User: An arginine sits beside a patch of phenylalanines and methionine on my target, Escherichia coli peptidyl-prolyl cis-trans isomerase B. How does my nanobody meet this site?

Target: MVTFHTNHGDIVIKTFDDKAPETVKNFLDYCREGFYNNTIFHRVINGFMIQGGGFEPGMKQKATKEPIKNEANNGLKNTRGTLAMARTQAPHSATAQFFINVVDNDFLNFSGESLQGWGYCVFAEVVDGMDVVDKIKGVATGRSGMHQDVPKEDVIIESVTVSE

Starting nanobody: EVQLVESGGGLVQAGGSLRLSCAASGFPFRYFIMYWYRQAPGKQRVVVASISSSGDTDYSNSVKGRFTISRDNAKNTVYLQMNSLKPEDTAVYYCARSLAVEIEEPRHWGQGTQVTVSS

In silico complex, binder last:
Amino acid sequence: MVTFHTNHGDIVIKTFDDKAPETVKNFLDYCREGFYNNTIFHRVINGFMIQGGGFEPGMKQKATKEPIKNEANNGLKNTRGTLAMARTQAPHSATAQFFINVVDNDFLNFSGESLQGWGYCVFAEVVDGMDVVDKIKGVATGRSGMHQDVPKEDVIIESVTVSE
Amino acid sequence: EVQLVESGGGLVQAGGSLRLSCAASGFPFRYFIMYWYRQAPGKQRVVVASISSSGDTDYSNSVKGRFTISRDNAKNTVYLQMNSLKPEDTAVYYCARSLAVEIEEPRHWGQGTQVTVSS
């Protein structure tokens, strides 16, 4: 269990350790190191997803560890309330950034081992605090430098609690 | 199967206007950030304008106040209205996309449409 303590409330997350073992290990390692503390949801698109885990307030990008393999071929689907890893167009390029699906996003699902088909690896789900996610998805957004859909007032993961 | 098809370019006198269109297919257009880039002769391709999935827009300083990007999610089309055109706006204009969960800048481009502004 992981709890994001945000300035909008708590979001409680259950990881899928058996289905996405390397992705979950990578995510939990970042959590335990305090990497996500004082990071923001830097991209928020109502009707799609909220994304975080890469930037501190002021759009200050954090340095990450090595990329991990994409485990999107694990049978889990990008449905409302699931967490998946953000990445570059290279399928095996996820590091720290993640997003929370606020609707079912079937087009993000694995469909085959190609650039277009790898999809985005689901590794966790919200088990409490989806009402907090729903508040966040609706915040006012705009541009910050080259970034679009950035909350005008920071949505901050103030701290992260990992529980057994 | 992803396609971005630009149109609406041409030859125009300085001070004139053009409207570019980019027809998109093969992907769920409404979730993507859409961009217009341009590449002048002998120069690198640079961003001109962008529009987020929610409709928030951004412009390079060289075109701000003269160009307007818009989108029609029902038609899977992005537009660039170009007013008060200058000879330095002469370039091939490219439509591009990025998915919000992609960390990098766009790497999928249309074929481009030529805009030539004469003095």

Model: The structures and binding effects here are model predictions, so experiments might show otherwise. Numbering is sequential along each chain, not an antibody scheme.

That arginine, target Arg43, hydrogen-bonds to the backbone of Ala100 in the binder's CDR3 loop. Binder Leu99 rests against target Phe48, Phe107 and Tyr120, while binder Val101 and Ile103 pair with target Arg87, backbone to backbone. CDR1 also covers Phe48 and Phe107, and CDR2 meets the target loop carrying Arg143, Gln148 and Asp149.

User: All my swaps are in the binder. What about serine in place of Tyr31, arginine in place of Ser52, valine in place of Leu99 and threonine in place of Arg107?

Model: This mutant scores below the start, which remains the incumbent, the best design so far. It has no reliable pose. Tyr31 and Leu99 both cover target Phe48 and Phe107, so shrinking them may cost hydrophobic packing, though no swap is isolated.

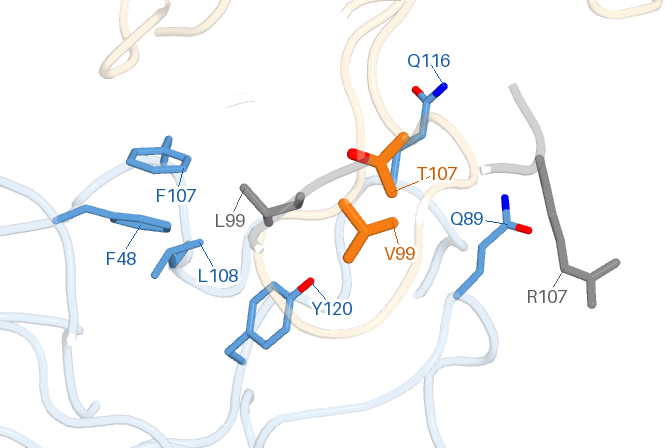
Valine in place of Leu99 and threonine in place of Arg107 near target Phe48 and Gln89, with old side chains gray, new ones orange and target residues blue. Only one of the repeated predictions is pictured each time, with dashes for its possible hydrogen bonds; some don't hold up in repeat predictions, and the text doesn't count them.

User: And isoleucine in place of Tyr31, serine in place of Ala100, phenylalanine in place of Val101 and asparagine in place of Glu105?

Model: The set is predicted to be neutral and is not kept. Ile31 still touches both target phenylalanines. The larger Phe101 adds target Phe48, Gln51 and Ala86 but gives up the Arg87 backbone bond, and Ser100 only grazes target Arg43. Gains and losses may cancel.

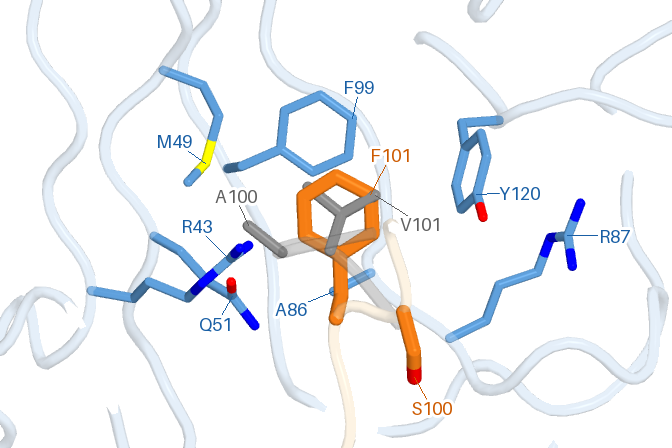
Phenylalanine in place of Val101 and serine in place of Ala100, near target Arg43 and Phe99.

User: Lysine in place of Ser52, tyrosine in place of Ser53, leucine in place of Glu102 and glycine in place of Glu104?

Model: This one underperforms the incumbent in silico. The glutamates lie against target Gln89 and Thr88, and Ser52 against target Gln148. Bulkier CDR2 residues might crowd that spot, but the mutant's placement is too uncertain to tell.

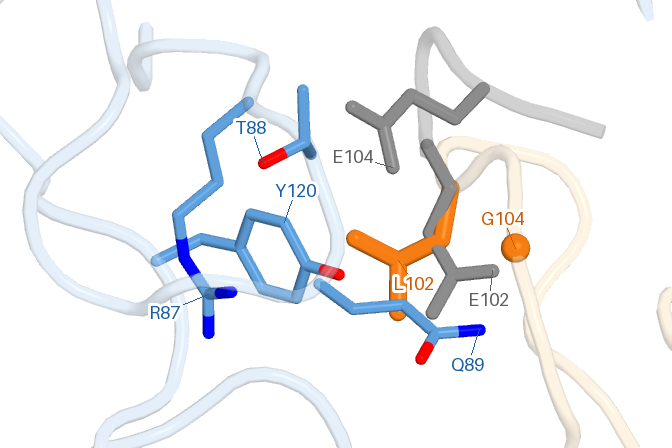
Leucine in place of Glu102 and glycine in place of Glu104, near target Thr88 and Gln89.

User: What of glutamine in place of Tyr31 and glutamate in place of Leu99?

Model: The mutant is less likely to bind, by the model, and finds no convincing pose. Polar and charged groups probably suit target Phe48 and Phe107 poorly.

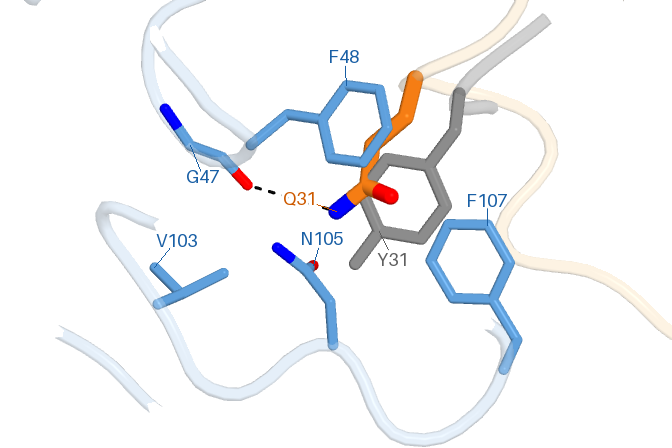
Glutamine in place of Tyr31, near target Phe48 and Phe107.

User: Glutamine in place of Asp56, with tyrosine in place of Ala100?

Model: The pair comes out behind in the prediction, without a dependable structure. Asp56 hardly reaches the target, whereas Ala100 sits against target Arg43, where a large ring may not fit.

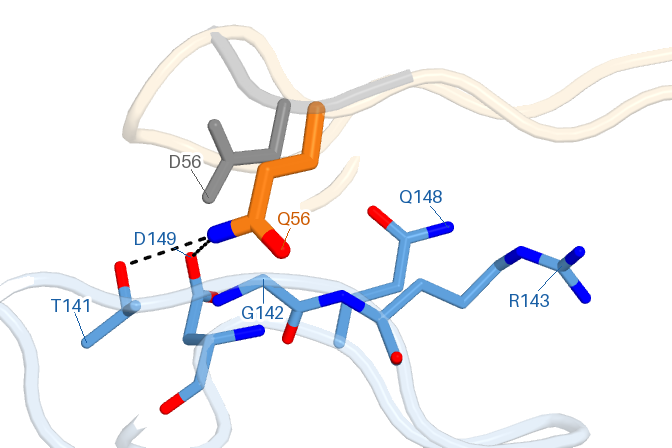
Glutamine in place of Asp56, near target Gly142 and Gln148.

User: Aspartate in place of Glu102?

Model: This swap is predicted to be beneficial and gives a new incumbent. Asp102 stays against target Gln89 and adds a hydrogen bond to target Tyr120. The shorter side chain seems to position the same charge better.

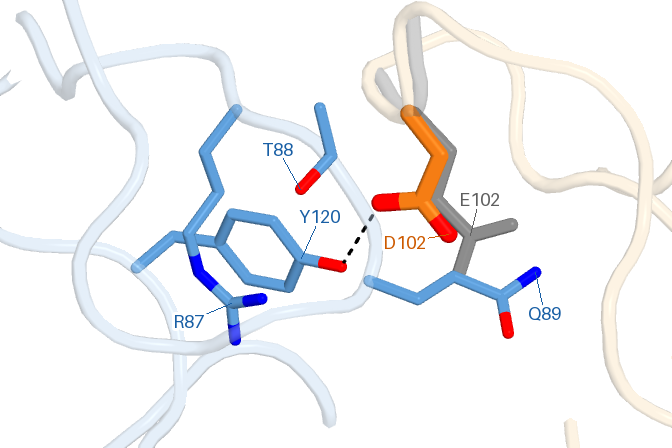
Aspartate in place of Glu102, near target Gln89 and Tyr120.

User: Valine in place of Leu99 and glutamate in place of Asp102?

Model: That scores far below the incumbent. Glutamate undoes the previous swap, leaving Val99 as the only difference from the start, yet the pose becomes uncertain. Leucine's longer reach toward the target's aromatic rings therefore appears important.

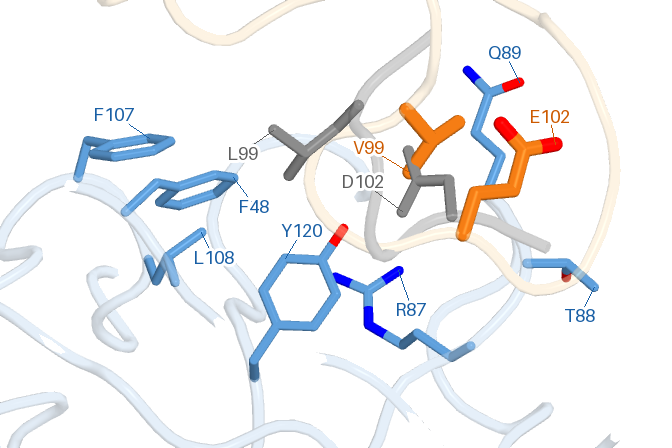
Glutamate in place of Asp102 and valine in place of Leu99, near target Phe48 and Tyr120.

User: How about leucine in place of Ser52, histidine in place of Ser53, and threonine in place of both Leu99 and Ile103?

Model: The mutant is much less likely to bind, by the model, and cannot be placed reliably. Losing leucine's contact with the aromatic patch is a plausible cause, though the other swaps may contribute.

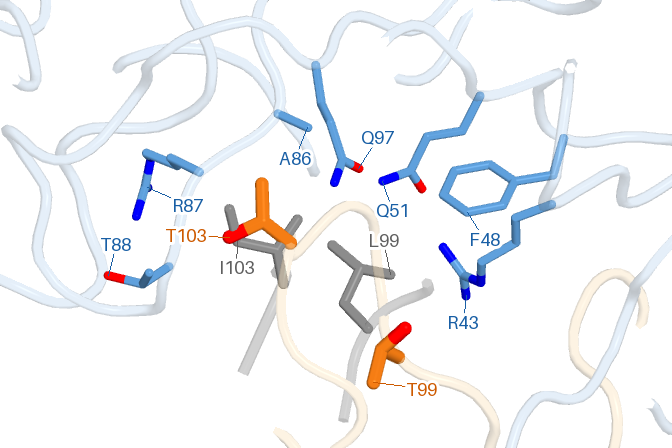
Threonine in place of Ile103 and Leu99, near target Phe48 and Arg87.

User: Proline in place of Val101 and threonine in place of Ile103?

Model: Together they are predicted to be strongly deleterious, and no clear pose emerges. Both original residues bond to the backbone of target Arg87. Proline lacks an amide hydrogen and restricts the backbone, so it may distort this stretch.

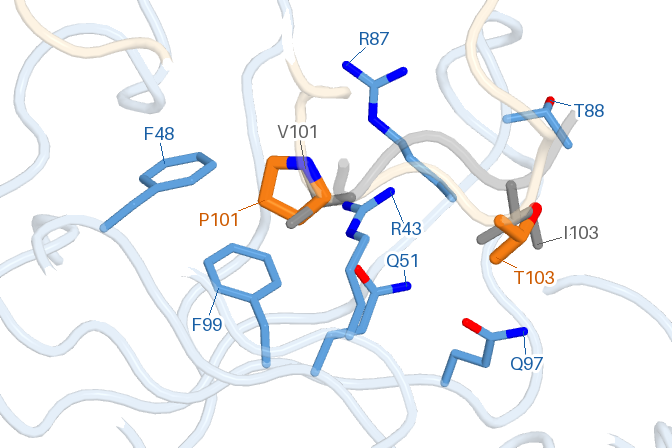
Proline in place of Val101 and threonine in place of Ile103, near target Arg87 and Phe99.

User: Isoleucine in place of Asp58 and threonine in place of Ile103?

Model: This scores about level with the incumbent, which stays. Ile58 trades a salt bridge with target Arg143 for wider packing across Arg143, Met146 and Gln148, perhaps an even exchange. Thr103 retains the backbone bond to target Arg87.

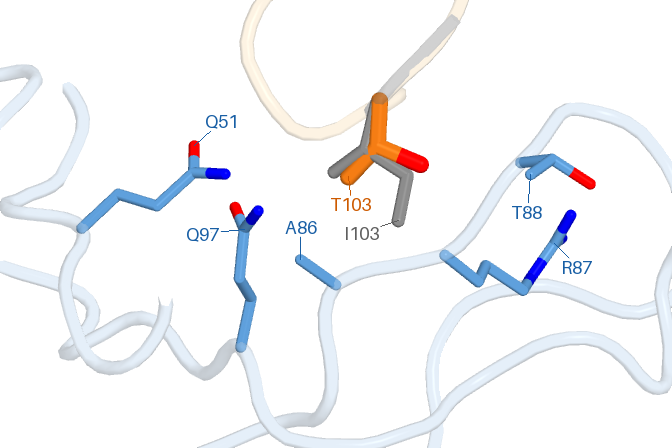
Threonine in place of Ile103, near target Arg87 and Thr88.

User: And threonine in place of Ile103 with lysine in place of Arg107?

Model: In silico, the mutant underperforms. Thr103 adds hydrogen bonds to the backbone of target Arg87 and Thr88, and Lys107 stays on target Gln89. Binder Tyr31 loses target Phe107, but binder Phe32 picks it up, so the contacts don't readily explain the drop.

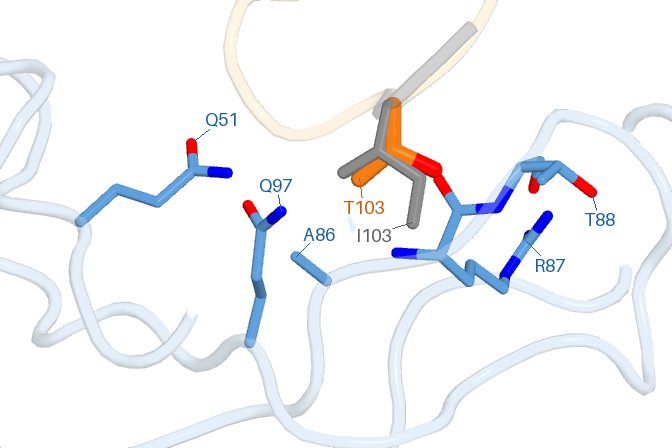
Threonine in place of Ile103, near target Ala86, Arg87 and Thr88.

User: Glycine in place of both Asp56 and Glu104?

Model: This mutant comes out ahead in the prediction and becomes the incumbent. Position 56 still only brushes the target, and position 104 lets go of target Thr88. Binder Arg97 and Asp102 gain hydrogen bonds to target Gln89, although some contacts elsewhere lapse. Added flexibility or reduced negative charge might help.

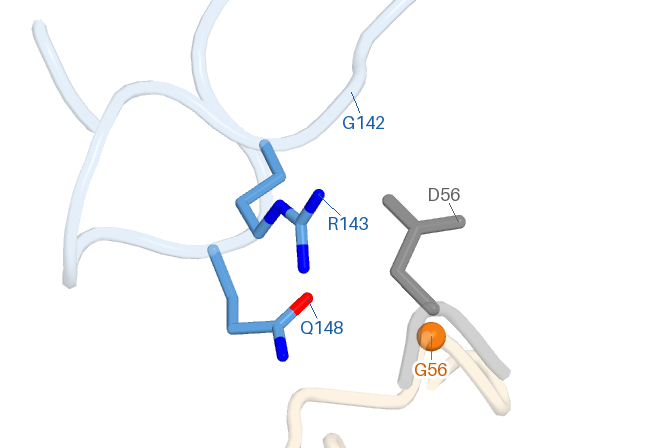
Glycine in place of Asp56, near target Gly142, Arg143 and Gln148.

User: Lysine in place of Ile103?

Model: The swap is predicted to be deleterious. Lysine gains a hydrogen bond to target Thr95 but leaves Ala86, and binder Val101 loses its backbone bond to target Arg87. A long, charged side chain may unsettle the loop.

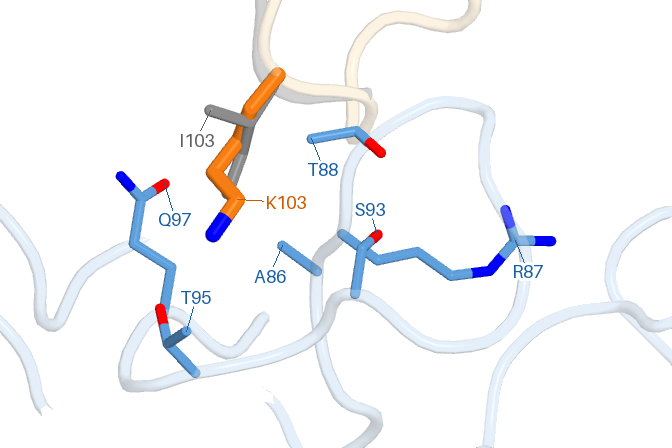
Lysine in place of Ile103, near target Arg87, Thr95 and Gln97.

User: Arginine in place of Ser98 and threonine in place of Val101?

Model: The pair outperforms the incumbent in silico and is carried forward. Thr101, similar in shape to valine, keeps target Met49 and Phe99, exchanges Tyr120 for Phe48, and moves its backbone bond from Arg87 to Gln51. Ser98 makes little contact, while Arg98 approaches target Arg43, which should repel it. The contacts leave the gain unexplained.

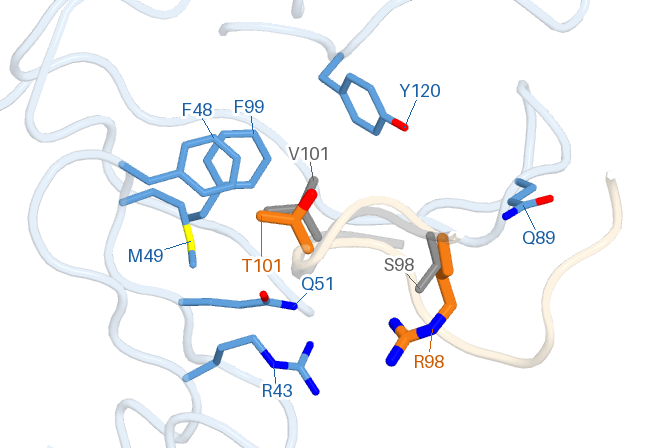
Threonine in place of Val101 and arginine in place of Ser98, near target Arg43, Gln51 and Phe99.

User: Phenylalanine in place of Tyr31, glutamine in place of Gly56, isoleucine in place of Asp58 and threonine in place of Ile103?

Model: This scores above the incumbent and replaces it. Where glycine scarcely touches, Gln56 hydrogen-bonds with target Thr141, Gln148 and Asp149. Ile58 again trades its salt bridge for packing, Phe31 keeps target Phe48 and Phe107, and Thr103 retains only its backbone bond. Ile58 with Thr103 is neutral in an earlier background, which suggests Gln56 or Phe31 helps, but neither is isolated.

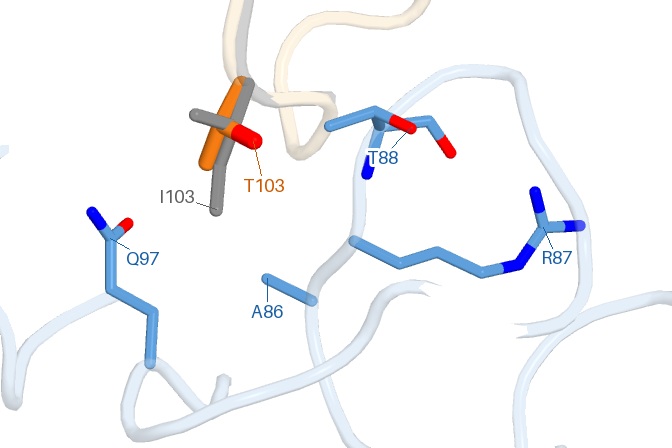
Threonine in place of Ile103, near target Arg87 and Gln97.

User: Which design is best overall?

Model: That last mutant, which has a confidently modelled interface and is far more likely to bind than the start, by the model. It carries Phe31, Gln56, Ile58, Arg98, Thr101, Asp102, Thr103 and Gly104.

Final nanobody: EVQLVESGGGLVQAGGSLRLSCAASGFPFRFFIMYWYRQAPGKQRVVVASISSSGQTIYSNSVKGRFTISRDNAKNTVYLQMNSLKPEDTAVYYCARRLATDTGEPRHWGQGTQVTVSS

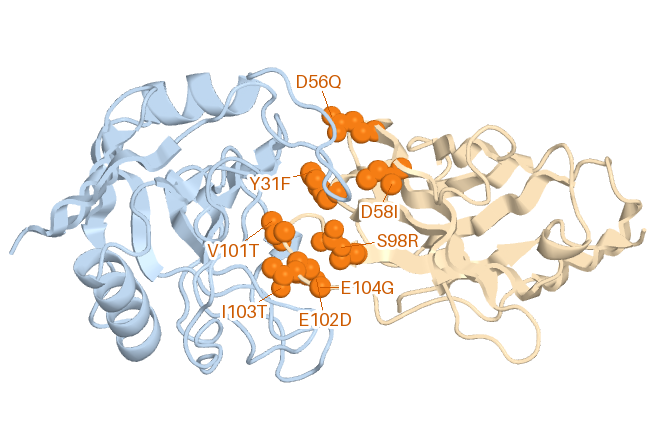
The final complex, with the target pale blue, the binder pale orange and side chains that differ from the start as orange spheres.

User: What does this target want from a binder?

Model: The predictions favor hydrophobic cover for target Phe48 and Phe107, from leucine at binder position 99 and a ring, or possibly isoleucine, at 31. In CDR3 they favor a small residue at 100 beside target Arg43, a compact threonine at 101 against target Met49 and Phe99, and aspartate at 102 bonding to target Tyr120. Position 103 pairs with target Arg87 through its backbone and takes isoleucine or, in some combinations, threonine. In CDR2, the favored design meets the target's Thr141 to Asp149 loop with hydrogen-bonding serines, glutamine at 56 and isoleucine at 58.

The predictions argue against shortening Leu99 or making it polar, and against lysine at 103. Tyrosine at 100, proline at 101 and bulky residues at 52 also look unfavorable, though these appear only alongside other swaps.